# Reshaping a nanobody against flavodoxin

The target is flavodoxin from Gammaproteobacteria: MIYSPSPVVAAKNQWLSSQVDVEFPTAQSLEGRDIYHALSRHTEVSLFQPQACDAPLLQEIYLVDFHRLTVWFALLQATRSSTQHEQERLVEFFTQIIYSPPCQLFLGFHLGEPVAAGMVTEHEHMVLLSDLVVKPNPLFDTREAFAQALYAKWQAITASDATPYIEL

The starting nanobody, numbered sequentially along its chain: EVQLLESGGGEVQPGGSLRLSCAASGFIGKYDLYSWYRQAPGKQREWVSEIFKDDITHYAESVKGRFTISRDNAKNTLYLQMSSLRAEDTAVYYCAKETFTLEGKSTLHWGQGTLVTVKP

Modelled complex:
Amino acid sequence: MIYSPSPVVAAKNQWLSSQVDVEFPTAQSLEGRDIYHALSRHTEVSLFQPQACDAPLLQEIYLVDFHRLTVWFALLQATRSSTQHEQERLVEFFTQIIYSPPCQLFLGFHLGEPVAAGMVTEHEHMVLLSDLVVKPNPLFDTREAFAQALYAKWQAITASDATPYIEL
Amino acid sequence: EVQLLESGGGEVQPGGSLRLSCAASGFIGKYDLYSWYRQAPGKQREWVSEIFKDDITHYAESVKGRFTISRDNAKNTLYLQMSSLRAEDTAVYYCAKETFTLEGKSTLHWGQGTLVTVKP
């Protein structure tokens, strides 16, 4: 079945925004949320076309399930901005993340160095690959290339028949 | 050179409390993550708690609600306030510091450990 991606995009955005809806949020983390939204205003969502992926690449992709890995995720997400101020605020924002459905965070590594990050959100028979960041590295040429490996990894863990979308 | 020195371990009755300290010295990075780990006899070292930016804290499920991590920035000292202690909390407790950079590097440092014994 082919569904409109609007509900899964909304689920991801609401989940992220709510990470700073806590009793005592820092002003810096709230500013980081505003910067994230500004940087994401012109993203586009399209149907994702899975392709065959080399099995060794899946071994380089890790579900973020350790709290220190959230720091790596945040530092990679900070590279979305070229200014040090915005980078620092994005780190403040992303380090507020507490693992919970419907979103999962993933990292790609090369020789022990984190080189890629992305999110997978499953909602209402849809899955969204989003917030894709790739630093220069020999394993993943583009955000699209990382997304292929990320999707294959997620499928290996979840075995879902949800319709995949990508946000770039 | 970063050095970490734990103190405050000792023997305690079940239900008791202890406060561990970790005096840190050396380089102070922009993105420092401080953690407590513990290792019970015959077991692998396990993560207990962490603090990032002096106010972002996380806890292992087994200690949540009983242990509190904090940091005194002026003294460059990490604390673990332990309450409602149980026999299964008996372990050597280690302080750890990981310094991250925006360039994607990190350096991890460990203390020597302090023994906590909860009497049976």

Every structure here is a computed model of the nanobody with its target, and every binding outcome is a prediction drawn from such models, not a measurement.

## Tyr31Met

The first mutant puts a flexible methionine in place of Tyr31, in the binder's CDR1 loop, where the tyrosine rests against the target's Val91. The replacement is predicted to leave binding about the same.

Met31 leans on the target's Leu75 instead, while the binder's neighboring Lys30 stops packing against the target's Glu88. Trading one hydrophobic contact for another may roughly balance out. The starting design remains the baseline, the best design so far, on which the next mutant is built.

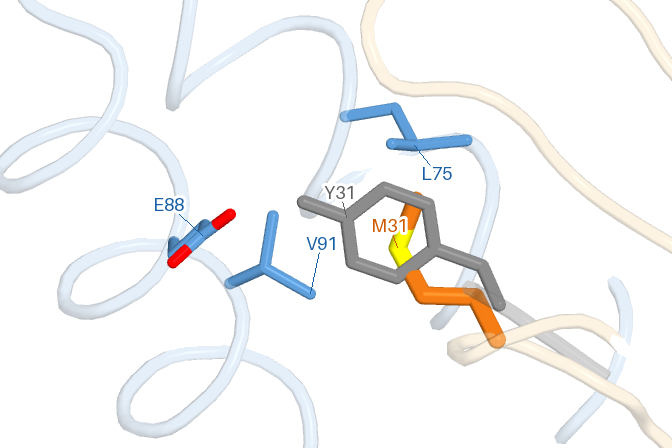
Tyr31Met, with the old side chain in gray, the new one in orange and the target's Leu75, Glu88 and Val91 in blue. In every panel, a dashed line is a polar contact in that particular model; only those that persist from model to model count as bonds in the text.

## Ile56Glu

In CDR2, Ile56 lies against Thr95 and Gln96 on a target helix. Making it a glutamate is predicted to weaken binding.

The mutant cannot be placed reliably on the target, so its contacts are unknown. A charged group may be costly to pull out of water at a spot that accommodates a hydrocarbon. Ile56 stays.

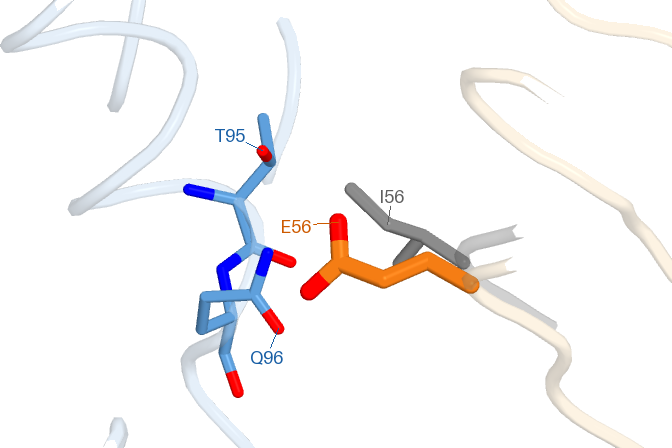
Ile56Glu, laid onto the baseline's pose, beside the target's Thr95 and Gln96.

## Asp55Leu

Asp55, also in CDR2, only grazes the target's Thr26. Replacing it with leucine is predicted to strengthen binding greatly.

Leu55 makes the same glancing contact, so the contacts do not explain the gain. One possibility is that shedding a negative charge makes this loop easier to bring against the target. This mutant becomes the baseline.

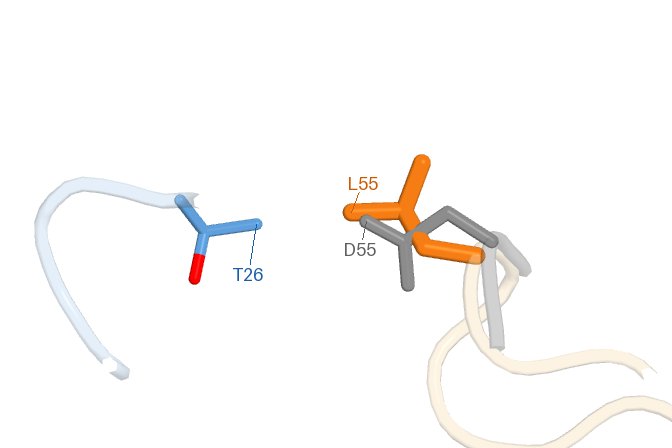
Asp55Leu with the target's Thr26.

## Leu33Ile/Glu103Leu

Leu33 in CDR1 packs against the target's Arg68, and Glu103 in CDR3 forms a backbone hydrogen bond with the target's Lys135. Changing them to isoleucine and leucine, respectively, is predicted to weaken binding sharply.

No dependable model of the complex emerges. Isoleucine branches closer to the backbone and may fit poorly, or the loss of glutamate's charge near a lysine may matter, but the effects cannot be separated. Neither replacement is kept.

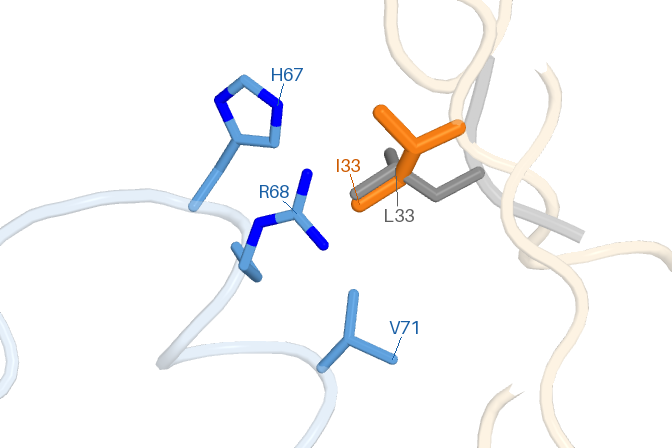
Leu33Ile near the target's His67, Arg68 and Val71.

## Lys105Arg

Lys105 in CDR3 forms a salt bridge with Glu113 on a target strand. With arginine in its place, predicted binding is essentially unchanged.

Arg105 keeps the positive charge but only brushes the target's Trp72 and Glu113. The bridge disappears at no evident cost, which suggests that it contributes little. The baseline keeps its lysine.

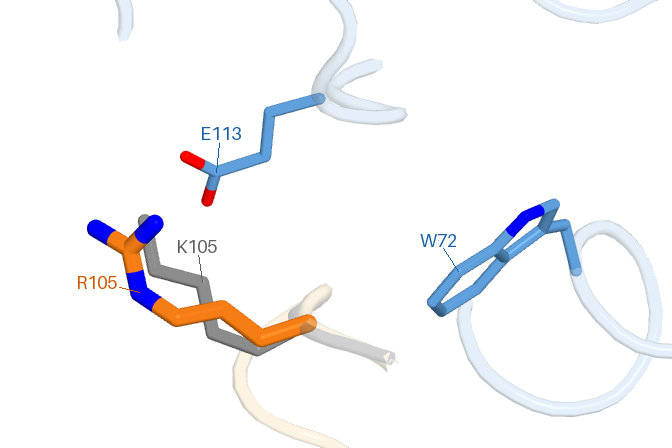
Lys105Arg alongside the target's Trp72 and Glu113.

## Leu55Phe/Phe100Thr

This mutant adds an aromatic ring to CDR2 and removes one from CDR3. Leu55 has only a marginal contact with the target's Thr26, whereas Phe100 nestles among the target's helical residues Arg68, Val71, Trp72 and Leu75. Together the replacements are predicted to weaken binding severely.

Where the mutant would sit is uncertain. Threonine is probably too small and polar to cover the patch under Phe100, although the bulkier residue at 55 could share the blame. Both are set aside.

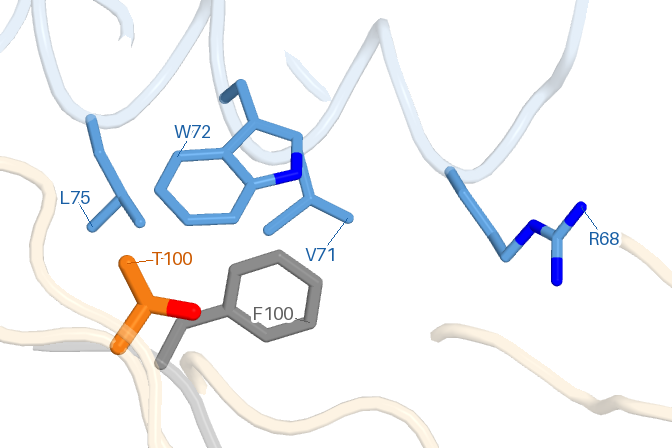
Phe100Thr with Arg68, Val71, Trp72 and Leu75 of the target.

## His58Leu

His58 in CDR2 sits against the target's His67. A leucine here is predicted to weaken binding by a wide margin.

Leu58 still packs against His67, so the contacts offer no clear reason for the drop. Histidine's flat, polar ring may suit this baseline's arrangement better than a branched hydrocarbon does. His58 is retained.

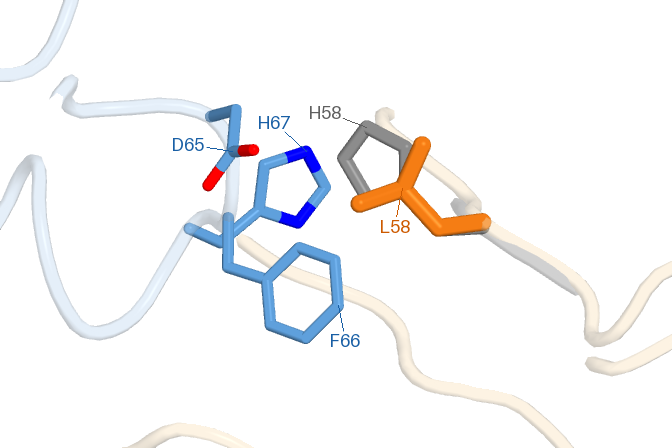
His58Leu, with the old binder laid onto the new pose, near the target's Asp65, Phe66 and His67.

## Phe52His/Glu103Pro

Phe52 in CDR2 covers the target's Val71, Val91 and Thr95, while Glu103 in CDR3 has its backbone hydrogen bond to the target's Lys135. Histidine at 52 combined with proline at 103 is predicted to weaken binding drastically.

The model gives no trustworthy placement for this mutant. Histidine may be too polar for the valines, and proline, which restricts the backbone and lacks an amide hydrogen, may distort CDR3. Either could be responsible, and the baseline stands.

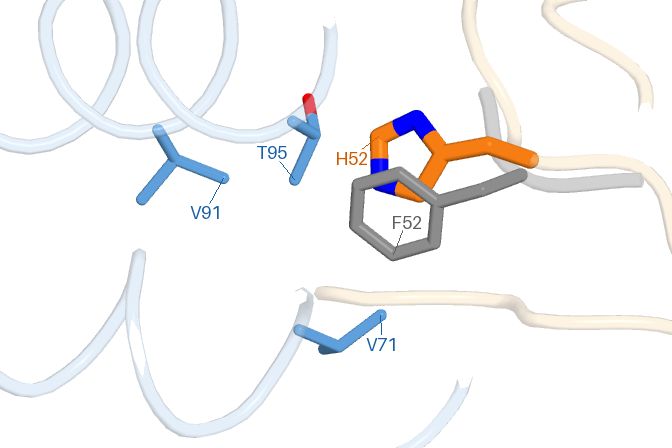
Phe52His, superimposed on the baseline's pose, with the target's Val71, Val91 and Thr95.

## Phe52Tyr/Gly104Leu

Here the same Phe52 gains a hydroxyl group, and Gly104 in CDR3 gains a side chain. The glycine barely reaches the target's Trp72, Glu113, Pro114 and Lys135. The pair is predicted to strengthen binding.

Tyr52 keeps the target's Val71 and Thr95 and exchanges Val91 for His67, while Leu104 settles against the target's Leu75, Leu76 and Lys135. The binder's Glu50 gains hydrogen bonds to the target backbone at His67 and Arg68. The binder's Ile56 shifts from Thr95 and Gln96 to His67, and its Tyr31 loses a contact with Leu75.

Leucine plausibly covers hydrophobic surface that glycine leaves bare, while tyrosine preserves aromatic packing, but neither can be credited alone. Both enter the baseline.

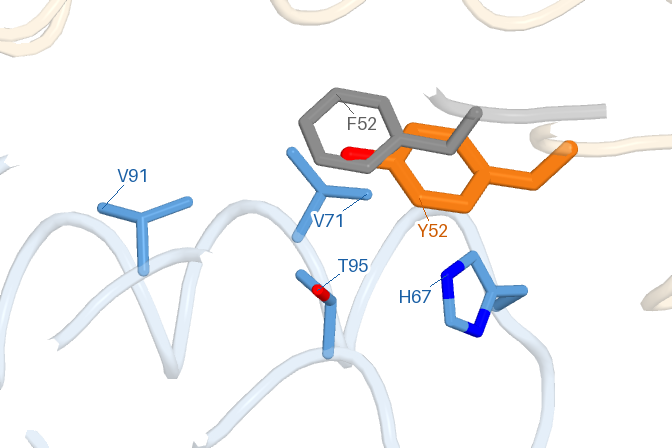
Phe52Tyr among the target's His67, Val71, Val91 and Thr95.

## Tyr52Thr

Tyr52 now spans the target's His67, Val71 and Thr95. Shrinking it to threonine is predicted to weaken binding.

Thr52 reaches only His67, and the binder's Ile56 loses its own packing on that residue. The position seems to need a large, mostly nonpolar ring to reach across the helical surface. Tyrosine stays.

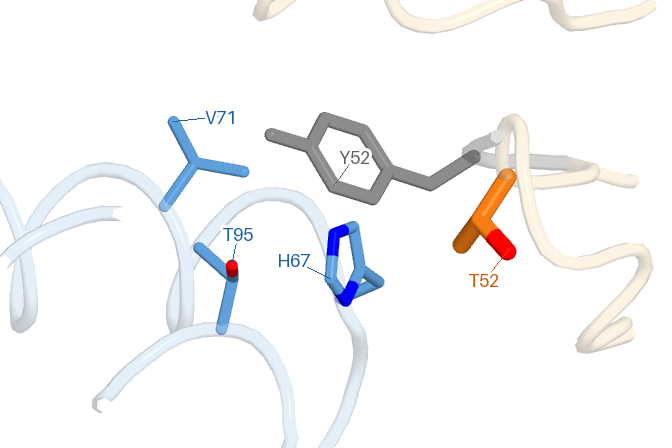
Tyr52Thr with the target's His67, Val71 and Thr95.

## Glu50His

Glu50 in CDR2 packs against the target's Phe66 and His67 and hydrogen bonds to the backbone of His67 and Arg68. Swapping it for histidine is predicted to weaken binding.

His50 preserves the packing but loses the hydrogen bonds. Backbone amides near the start of a helix are often good partners for a carboxylate, which may be why glutamate suits this spot. The baseline holds on to Glu50.

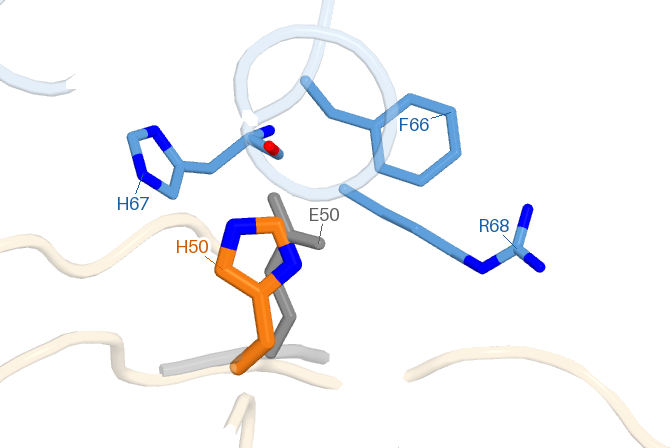
Glu50His beside the target's Phe66, His67 and Arg68.

## Thr57Pro

Thr57 in CDR2 has no consistent contact with the target. Proline at this position is predicted to strengthen binding.

Pro57 itself only skims the target's His67, but its neighbors in the binder adjust. Leu55 now packs against His67, and Ile56 trades its packing there for a backbone hydrogen bond. Proline's rigidity probably favors a loop shape that fits around this histidine. The replacement joins the baseline.

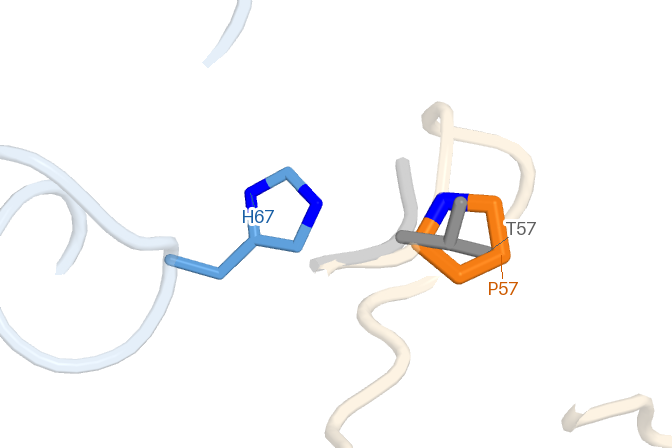
Thr57Pro and the target's His67.

## Lys30Arg/Ser106Trp

Lys30 in CDR1 packs against the target's Glu88 and forms a salt bridge with it, and Ser106 in CDR3 touches the target's Trp72. Enlarging them to arginine and tryptophan is predicted to weaken binding.

Both new residues keep those contacts, but Arg30 also comes close to the target's like-charged Arg89. In CDR3, Leu104 loses the target's Leu76, and Lys105 loses its bridge to Glu113. The binder's Tyr31 and Leu33 gain packing on Leu75 and His67, respectively, apparently without compensating. Charge repulsion, crowding by tryptophan or both could be at work, and neither replacement is carried forward.

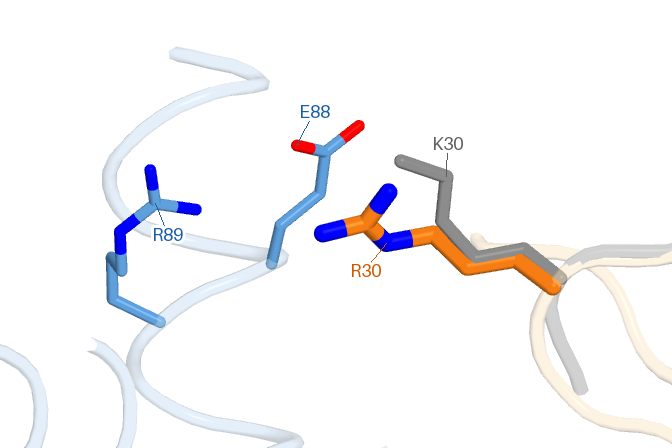
Lys30Arg with the target's Glu88 and Arg89.

## His58Leu alongside Pro57

In the current baseline, His58 contacts the target's Phe66 and Tyr99 as well as His67. Replacing it with leucine is predicted to make little difference to binding.

Leu58 keeps Phe66 and His67 and gives up Tyr99. The contrast with the earlier His58Leu mutant shows how much a replacement depends on its surroundings. With Tyr52, Pro57 and Leu104 present, the interface may be supported well enough to rely less on this ring. The baseline does not change.

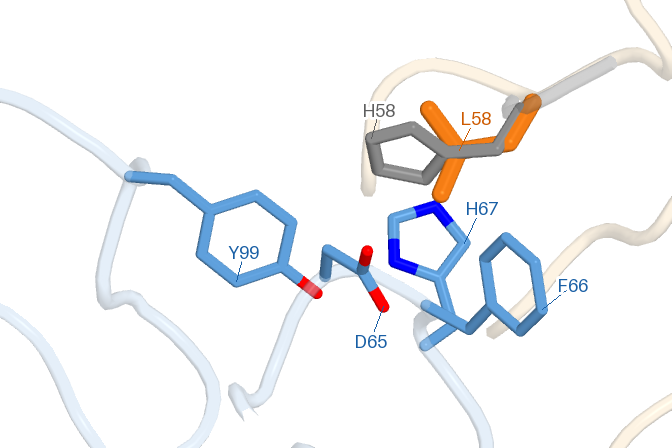
His58Leu near Asp65, Phe66, His67 and Tyr99 of the target.

## Phe100Asn

The ring of Phe100 in CDR3 lies on the target's Val71, Trp72 and Leu75. An asparagine in its place is predicted to weaken binding.

Asn100 still touches Val71 and Leu75, and it hydrogen bonds to Trp72. Elsewhere in the binder, Ser106 switches from packing on Trp72 to hydrogen bonding with it, Leu33 picks up His67, and Lys105 loses its salt bridge. The new polar contacts seem a poor substitute for a ring buried on hydrophobic surface, in line with the mutant containing Phe100Thr. Phenylalanine stays.

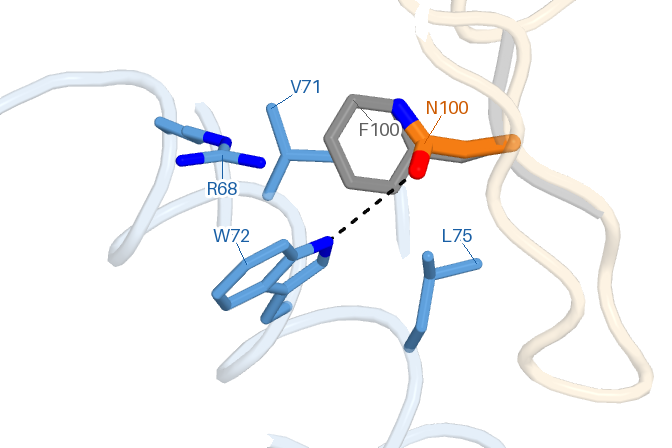
Phe100Asn amid the target's Arg68, Val71, Trp72 and Leu75.

## Phe52Tyr/Asp55Leu/Thr57Pro/Gly104Leu

The best design of the series carries these four replacements, which together are predicted to strengthen binding greatly over the start. Its interface is modeled with confidence.

Its sequence is: EVQLLESGGGEVQPGGSLRLSCAASGFIGKYDLYSWYRQAPGKQREWVSEIYKDLIPHYAESVKGRFTISRDNAKNTLYLQMSSLRAEDTAVYYCAKETFTLELKSTLHWGQGTLVTVKP

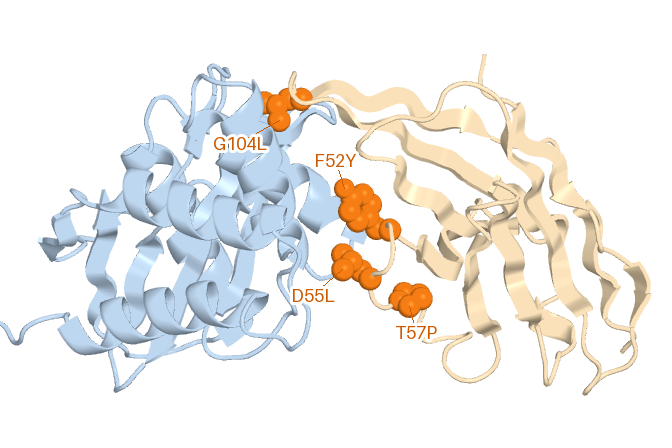
The whole final complex, with the target in pale blue, the binder in pale orange and the side chains that differ from the start as orange spheres.

## What this flavodoxin wants from a binder

The predictions favor hydrophobic cover for the target's helical surface at Val71, Trp72, Leu75 and Leu76. The binder supplies it with large aromatic rings at 52 and 100 and a leucine at 104, though the leucine's benefit is seen only together with Tyr52. Around the target's His67, they favor glutamate at 50 to hydrogen bond with the backbone, leucine over aspartate at 55, and proline at 57, probably to shape CDR2. Histidine is the safer choice at 58, since leucine is tolerated in only one of the backgrounds tried.

Salt bridges complete the modeled interface, linking the binder's Lys30, Lys53, Glu98 and Lys105 to the target's Glu88, Glu92, Arg68 and Glu113, respectively. The last appears dispensable, and the others are not tested in isolation.

The predictions argue against small polar residues at 52 or 100, negative charge at 55 or 56, and histidine at 50. They also disfavor Leu33Ile/Glu103Leu, Phe52His/Glu103Pro and Lys30Arg/Ser106Trp as pairs, without showing which member of each is responsible.